# Editing a minibinder against 7,8-dihydroneopterin aldolase

The starting design was a helical minibinder of 74 residues with no reliably modelled position on its target, the folate-pathway enzyme 7,8-dihydroneopterin aldolase from Candidatus Glassbacteria. It served as the first lead.

Target sequence: MDRLTLSGMKFYSHSGLFSFEKDVGQLFEIDVDCYVDLAKAARTDKVGDTVNYPLLFQAVKKIMEHSSFNLMERLAGEIAETALRDFPIRKITVRCRKPRVPVKGFIDYAEVEICREK

Starting design: MSAQQQRFRRLIYAGLRDAGYDPEAVFRSPSLAEGDAEYLALLAVTYAERQGIELSEEEEDEVDDVARYLVRNR

Backbone model:
Amino acid sequence: MDRLTLSGMKFYSHSGLFSFEKDVGQLFEIDVDCYVDLAKAARTDKVGDTVNYPLLFQAVKKIMEHSSFNLMERLAGEIAETALRDFPIRKITVRCRKPRVPVKGFIDYAEVEICREK
Amino acid sequence: MSAQQQRFRRLIYAGLRDAGYDPEAVFRSPSLAEGDAEYLALLAVTYAERQGIELSEEEEDEVDDVARYLVRNR
């Protein structure tokens, strides 16, 4: 199945398990893999035949900037559910990352990956 | 504050900044609670480790003590 990806999207969200994180906000990174048949758009060269990724970006931005959730799982789930509801996407994978993790050791980020299907 | 305590305060601030927070905003937050001090200390300790700074277990406890002090006296 063909795929359209928005990768490396960065947003401040007032989400987090700690109350002060909800006050100050923190940076999250989002990837979205949209699984959709792109054959028609590849033939017609019409934006109406594919996923409108500027609008998808704005939908993700709205969720990230206007939500105050505890868990990355909840953020990623909300993005997945909204995208499947509002866009012509059969299957979506959402990756949500915190670029710093407060654990001892050498780790680059924590990431949740949520996969949802219509 | 002692010189070592001031060093650990700087480490706490650096850890917060490295984690993507504005340290001044964190300490001004009305939602910051004493129970959050462990998390602030953990950010400092993990930042130190990434910088190649080795802290003893006693020093890690002192970082936690400094974090608690900063939260109480903000």

All structures and outcomes here came from computation, and none was measured. Edits always refer to binder residues.

## Round 1: A25N+V26W

Logged A25N+V26W. Predicted affinity for the target: worsened. A polar amide and a bulky indole in helix 2 left the binder without a settled pose, so no contacts could explain the decline.

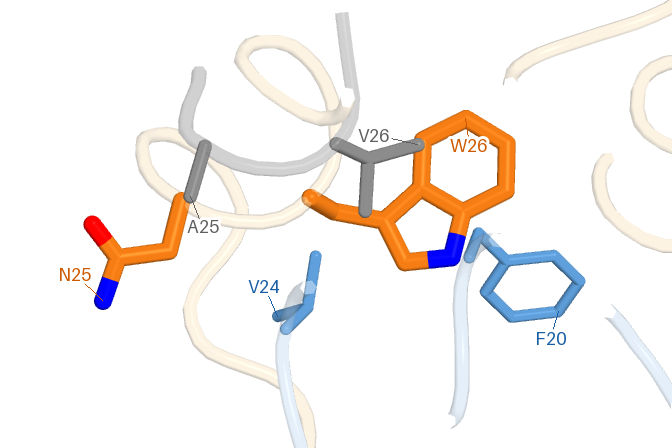
A25N+V26W near target F20 and V24, with old side chains gray, new ones orange and target residues blue. These views use one predicted model apiece and draw its polar contacts as dashes; a bond that most other predictions lack is treated as absent in the text.

## Round 2: A19V+A25V+D36P

In terms of predicted binding, A19V+A25V+D36P was a step backward from the current lead. Placement remained uncertain. Valine and proline generally suit helices less well than alanine does, so these edits may have unsettled helices 1 to 3.

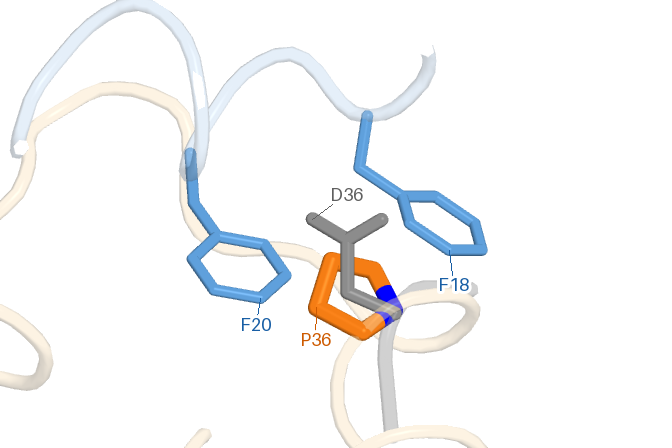
D36P near target F18 and F20.

## Round 3: G20S+E49N

For the G20S+E49N variant, predicted affinity improved, and a credible pose appeared. Loop residue S20 packed against target L27 and hydrogen-bonded to its backbone, as a small hydroxyl beside a strand can. N49, in helix 3, only grazed target G105 and F106. Neither edit was tested alone, and both were carried forward.

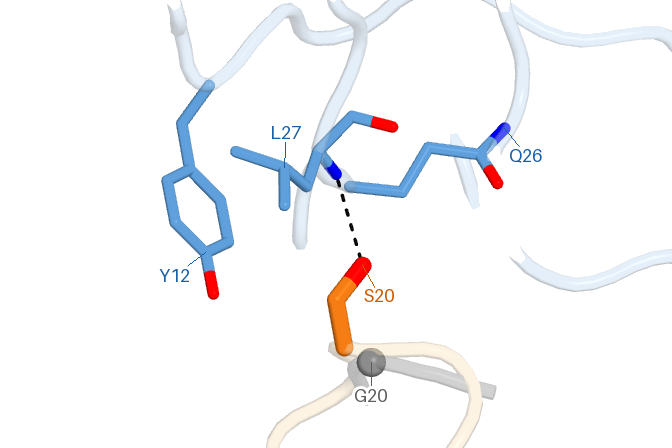
G20S with target Y12, Q26 and L27.

## Round 4: D36E

Logged D36E. Predicted affinity: worsened. D36, in helix 3, had rested against target F20. Lengthening it by one methylene kept the charge but left the docking uncertain, for no evident reason.

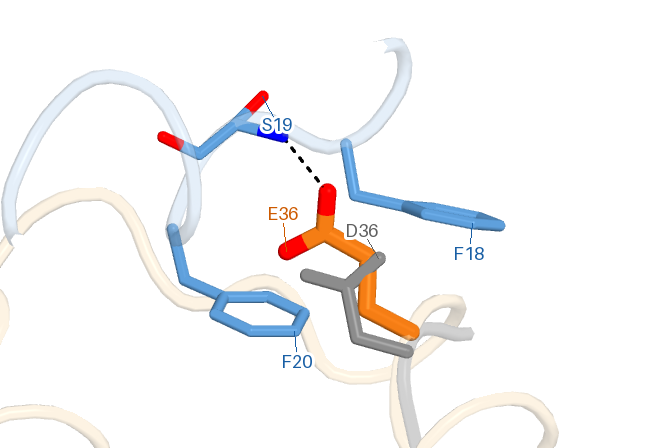
D36E with target F18, S19 and F20.

## Round 5: Y39A

Y39A was a large step backward in predicted binding. From helix 3, Y39 had packed against target F18, F20 and P102 and hydrogen-bonded to K98. Alanine gave no dependable pose, suggesting that this lead needed the tyrosine to bridge those nonpolar groups.

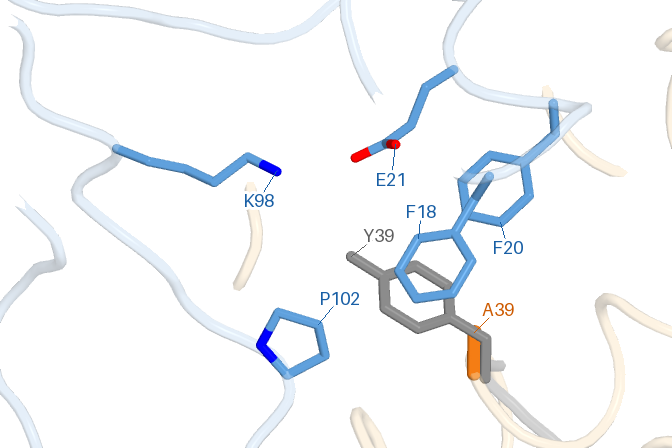
Y39A with target F18, F20, K98 and P102.

## Round 6: L42W+L43Y

For L42W+L43Y, predicted affinity declined. Both helix 3 leucines had lain against target P102. With two aromatics in their place, the binder no longer docked convincingly, perhaps through crowding.

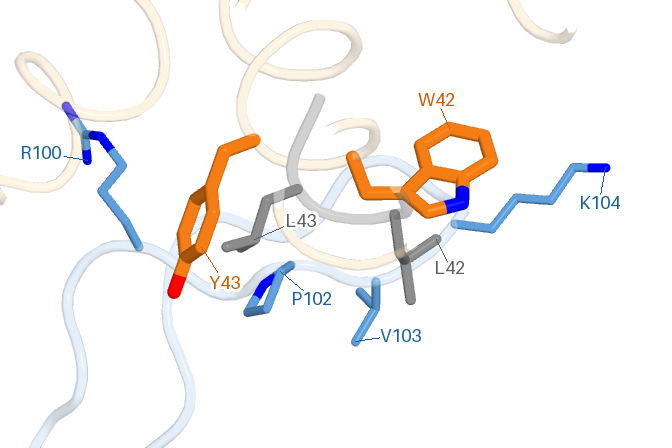
L42W+L43Y with target R100, P102, V103 and K104.

## Round 7: L32M

Logged L32M. Predicted affinity: sharply worsened. Loop residue L32 had packed against target F20. Methionine is also hydrophobic, but its flexible, unbranched chain may have supported this contact less well, and the pose became uncertain.

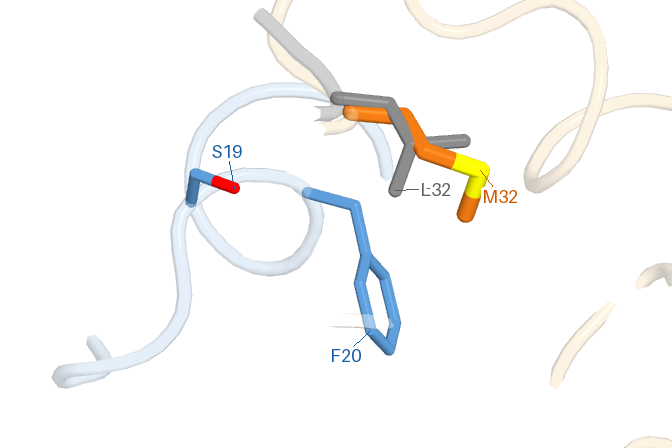
L32M with target S19 and F20.

## Round 8: D22N+L42W

In predicted binding, D22N+L42W fell far behind the current lead. Loop residue D22 had made no lasting target contact, whereas L42 had touched target P102. The variant had no reliable placement, and the pair alone could not show which edit was responsible.

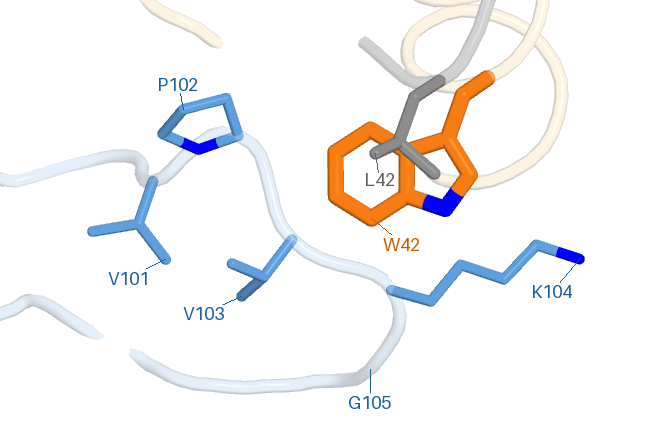
L42W with target V101 through G105.

## Round 9: L42W

For L42W alone, predicted affinity declined steeply. Tryptophan was therefore enough to disrupt the pose without D22N. Its indole was probably too large for the space leucine filled beside target P102.

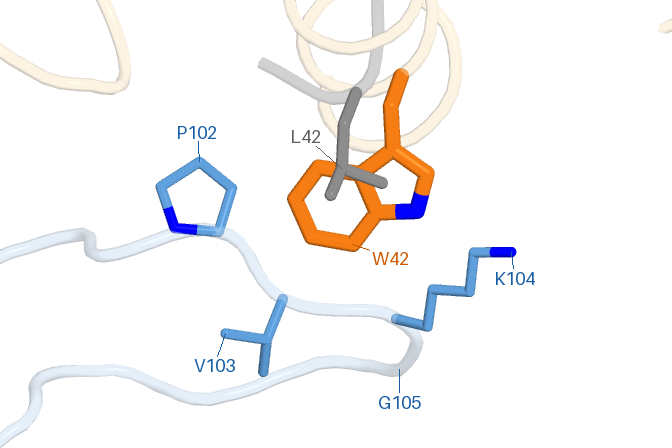
L42W with target P102 through G105.

## Round 10: S20K+R50K+E60R

Logged S20K+R50K+E60R. Predicted affinity: greatly worsened, with no settled pose. S20K removed the hydroxyl that bonded to target L27. R50K kept a positive charge in helix 3, where one had lain near target R100. E60R reversed the helix 4 charge that had formed a salt bridge with target K104. The first and last edits were plausible culprits, but neither was isolated.

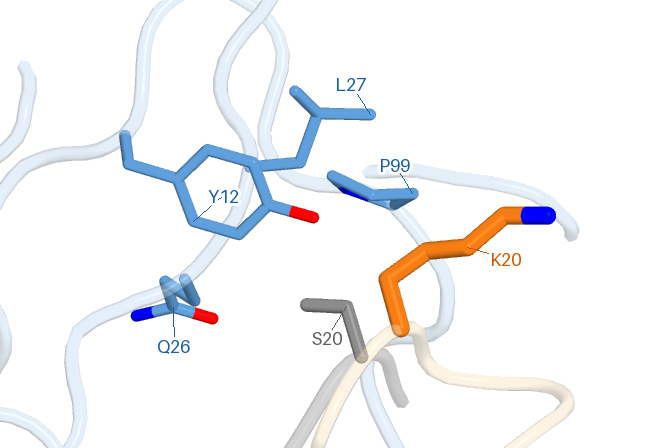
S20K with target Y12, Q26, L27 and P99.

## Round 11: Y39F

Y39F was a step backward in predicted binding. Phenylalanine kept the ring but lacked the hydroxyl that had bonded to target K98, and docking became unreliable. The loss was smaller than with alanine, suggesting that both ring and hydroxyl helped this lead.

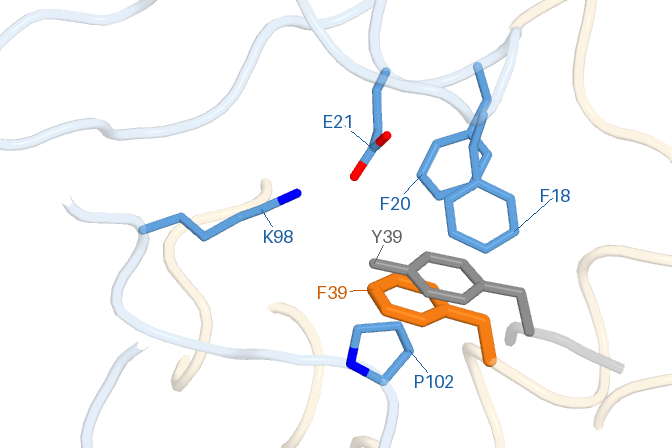
Y39F with target F18, F20, K98 and P102.

## Round 12: T46I

For T46I, predicted affinity dropped sharply. T46, in helix 3, had packed on target P102 and hydrogen-bonded to the V103 backbone. Isoleucine is larger and cannot make that bond, which may explain why no firm pose remained.

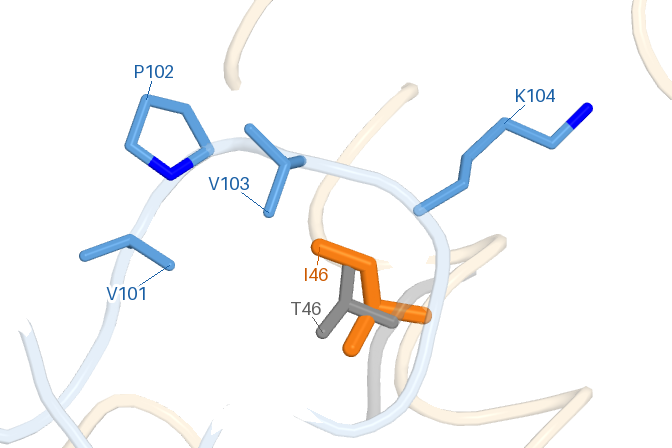
T46I with target V101 through K104.

## Round 13: S31R+D36E

Logged S31R+D36E. Predicted affinity: improved. Loop residue S31 had touched target S19 and hydrogen-bonded to D23. Arginine formed a salt bridge with D23 and lay along S19 and K22. E36 retained the contact with target F20, reached F18 and bonded to the S19 backbone, while binder L40 also met F20.

D36E alone had hurt this same lead, so adding S31R made the difference, although arginine was never tested alone. Both edits were kept.

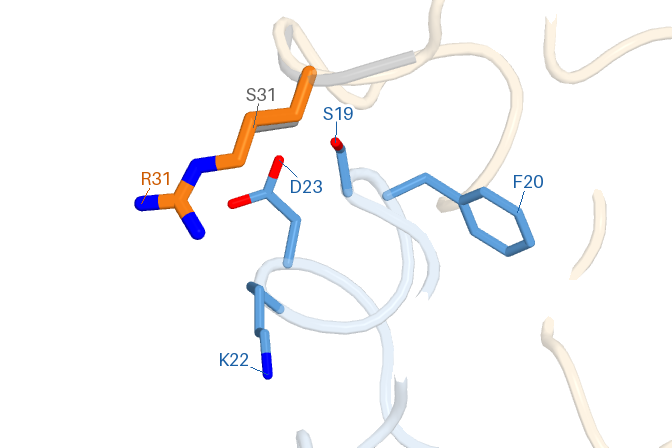
S31R with target S19, F20, K22 and D23.

## Round 14: A33K+Y39A+L43Y

In predicted binding, A33K+Y39A+L43Y was an improvement over the current lead, and all three edits were kept. Loop position 33, previously without a steady contact, now brushed target S19. A39 retained target F18 but gave up F20 and P102, while Y43 added F20 to the P102 contact leucine had made.

Elsewhere, binder A19 met target R100, and the backbones of binder S20 and R31 bonded to target Y12 and S19, respectively. Binder Y21 lost its hydrogen bond to target E21, and R31 stopped packing on S19 and K22.

Y39A alone had been costly in an earlier lead. Here the new tyrosine may have taken over the old one's role, with alanine making room for it.

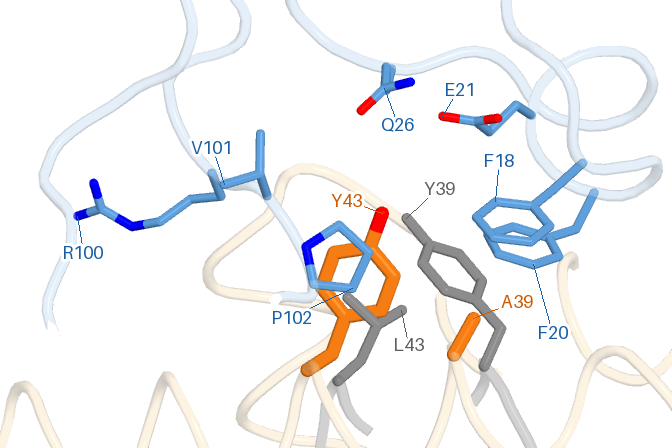
Y39A+L43Y with target F18, F20, V101 and P102.

## Round 15: S29I

For S29I, predicted affinity improved, and the edit was kept. The loop serine had touched and hydrogen-bonded to target D23. Isoleucine gave up the bond but packed across S19, F20 and D23, suggesting that nonpolar coverage of this target helix was worth more.

Binder A39 regained target P102 and Y43 reached V101. R31 traded its backbone bond to target S19 for packing, and L32 lost contact with F20.

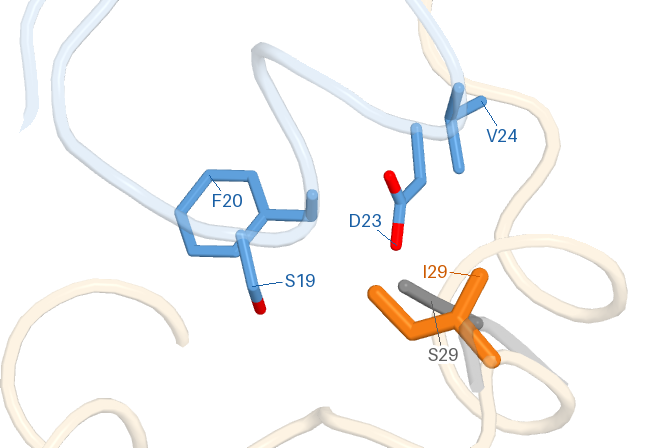
S29I with target S19, F20, D23 and V24.

## Round 16: S20I+L40Y

Logged S20I+L40Y. Predicted affinity: much worsened. S20 had packed on target Y12 and L27 and bonded to the L27 backbone, while L40, in helix 3, had touched target F20. The pose became uncertain, possibly through the lost hydroxyl, the added bulk or both.

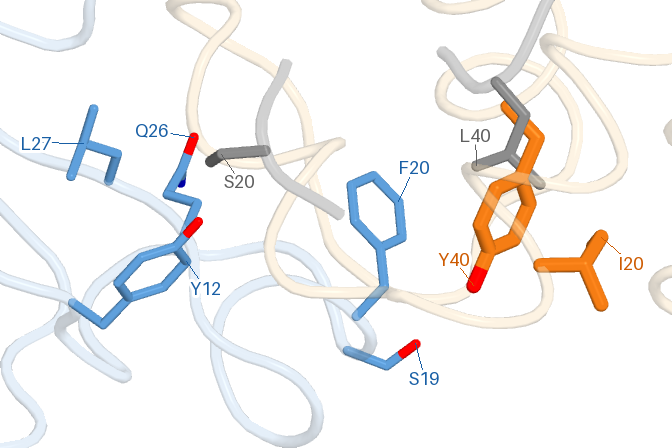
S20I+L40Y laid onto the earlier design's pose, with target Y12, F20 and L27.

## Round 17: A19G

A19G was a major step backward in predicted binding. The methyl of A19, in helix 1, had rested against target R100. Glycine removed it and may also have loosened the helix, and no trustworthy pose remained.

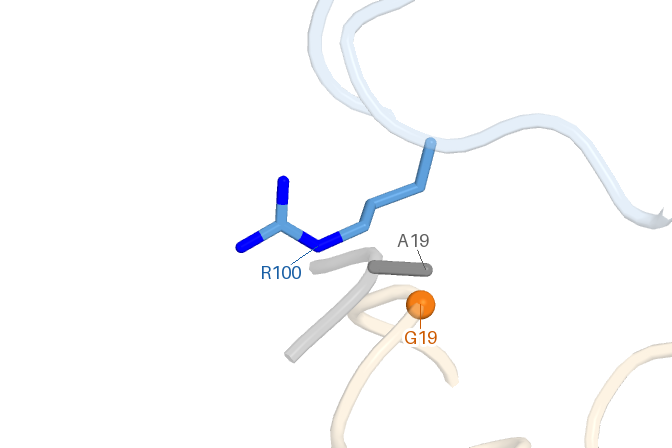
A19G with target R100.

## Round 18: P23A

For P23A, predicted affinity improved, and the edit was kept. Neither residue at this helix 2 position touched the target consistently, so contacts did not explain the gain. An indirect effect on the binder's backbone was one possibility.

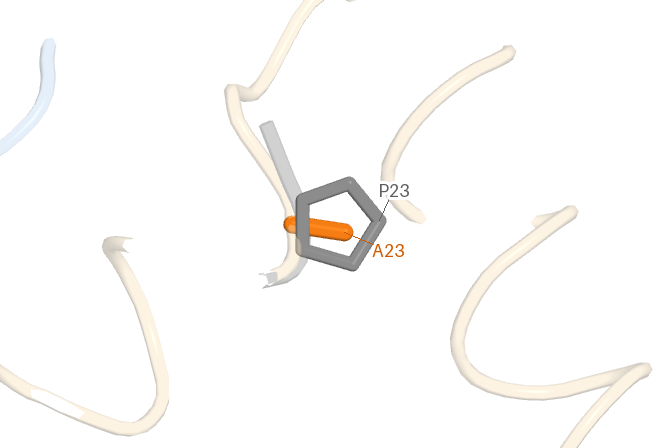
P23A, with no target residue close enough to draw.

## Round 19: I29K+R31Y+L42S

Logged I29K+R31Y+L42S. Predicted affinity: sharply worsened, although a pose persisted. K29 touched target D23 and V24 but lost isoleucine's packing on S19 and F20. Y31 gave up the salt bridge to target D23 and made only glancing contact. S42 stayed against target P102, V103 and K104 and added a bond to the V103 backbone.

Binder L32 and A39 gained target F20, and D64 formed a salt bridge with K104, while binder D18 lost its packing on R100 and A39 left P102. The losses at positions 29 and 31 may have outweighed the new contacts, but no edit was isolated.

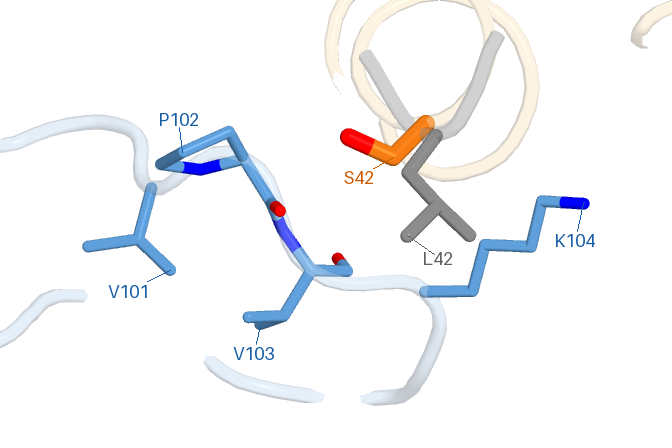
L42S with target V101 through K104.

## The final design

The best design was the lead from round 18, carrying G20S+P23A+S29I+S31R+A33K+D36E+Y39A+L43Y+E49N. Its interface was confidently modelled, and its predicted binding was far better than the starting design's.

Final sequence: MSAQQQRFRRLIYAGLRDASYDAEAVFRIPRLKEGEAEALALYAVTYANRQGIELSEEEEDEVDDVARYLVRNR

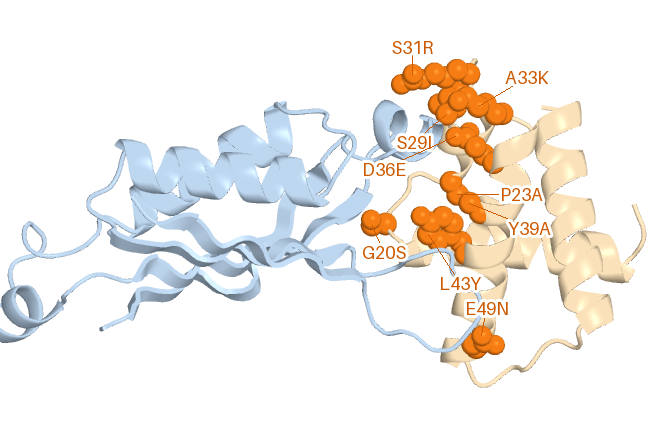
The final complex, with the target pale blue, the binder pale orange and side chains that differ from the start as orange spheres.

## What this target wants from a binder

The predictions favored covering target F18, F20 and P102 with well-fitted nonpolar side chains. Binder Y21, V26, I29, L40 and Y43 surrounded F20, while A39, L42 and Y43 covered P102. Tyrosine at 43 suited a design with alanine at 39, and L42 was preferable to tryptophan.

Around this patch, the models favored a small hydroxyl at binder position 20 for the target L27 backbone, alanine at 19 against target R100, and alanine at 23 away from the interface. Charges were complementary where binder R31 met target D23, D18 met R100 and E60 met K104. Binder E36 and N49 added hydrogen bonds to target S19 and G105.

The predictions argued against glycine at binder position 19, methionine at 32, isoleucine at 46 and, less directly, larger residues at 20. These preferences could depend on the neighbours: D36E and Y39A each lowered predicted affinity alone, yet both belonged to the best design.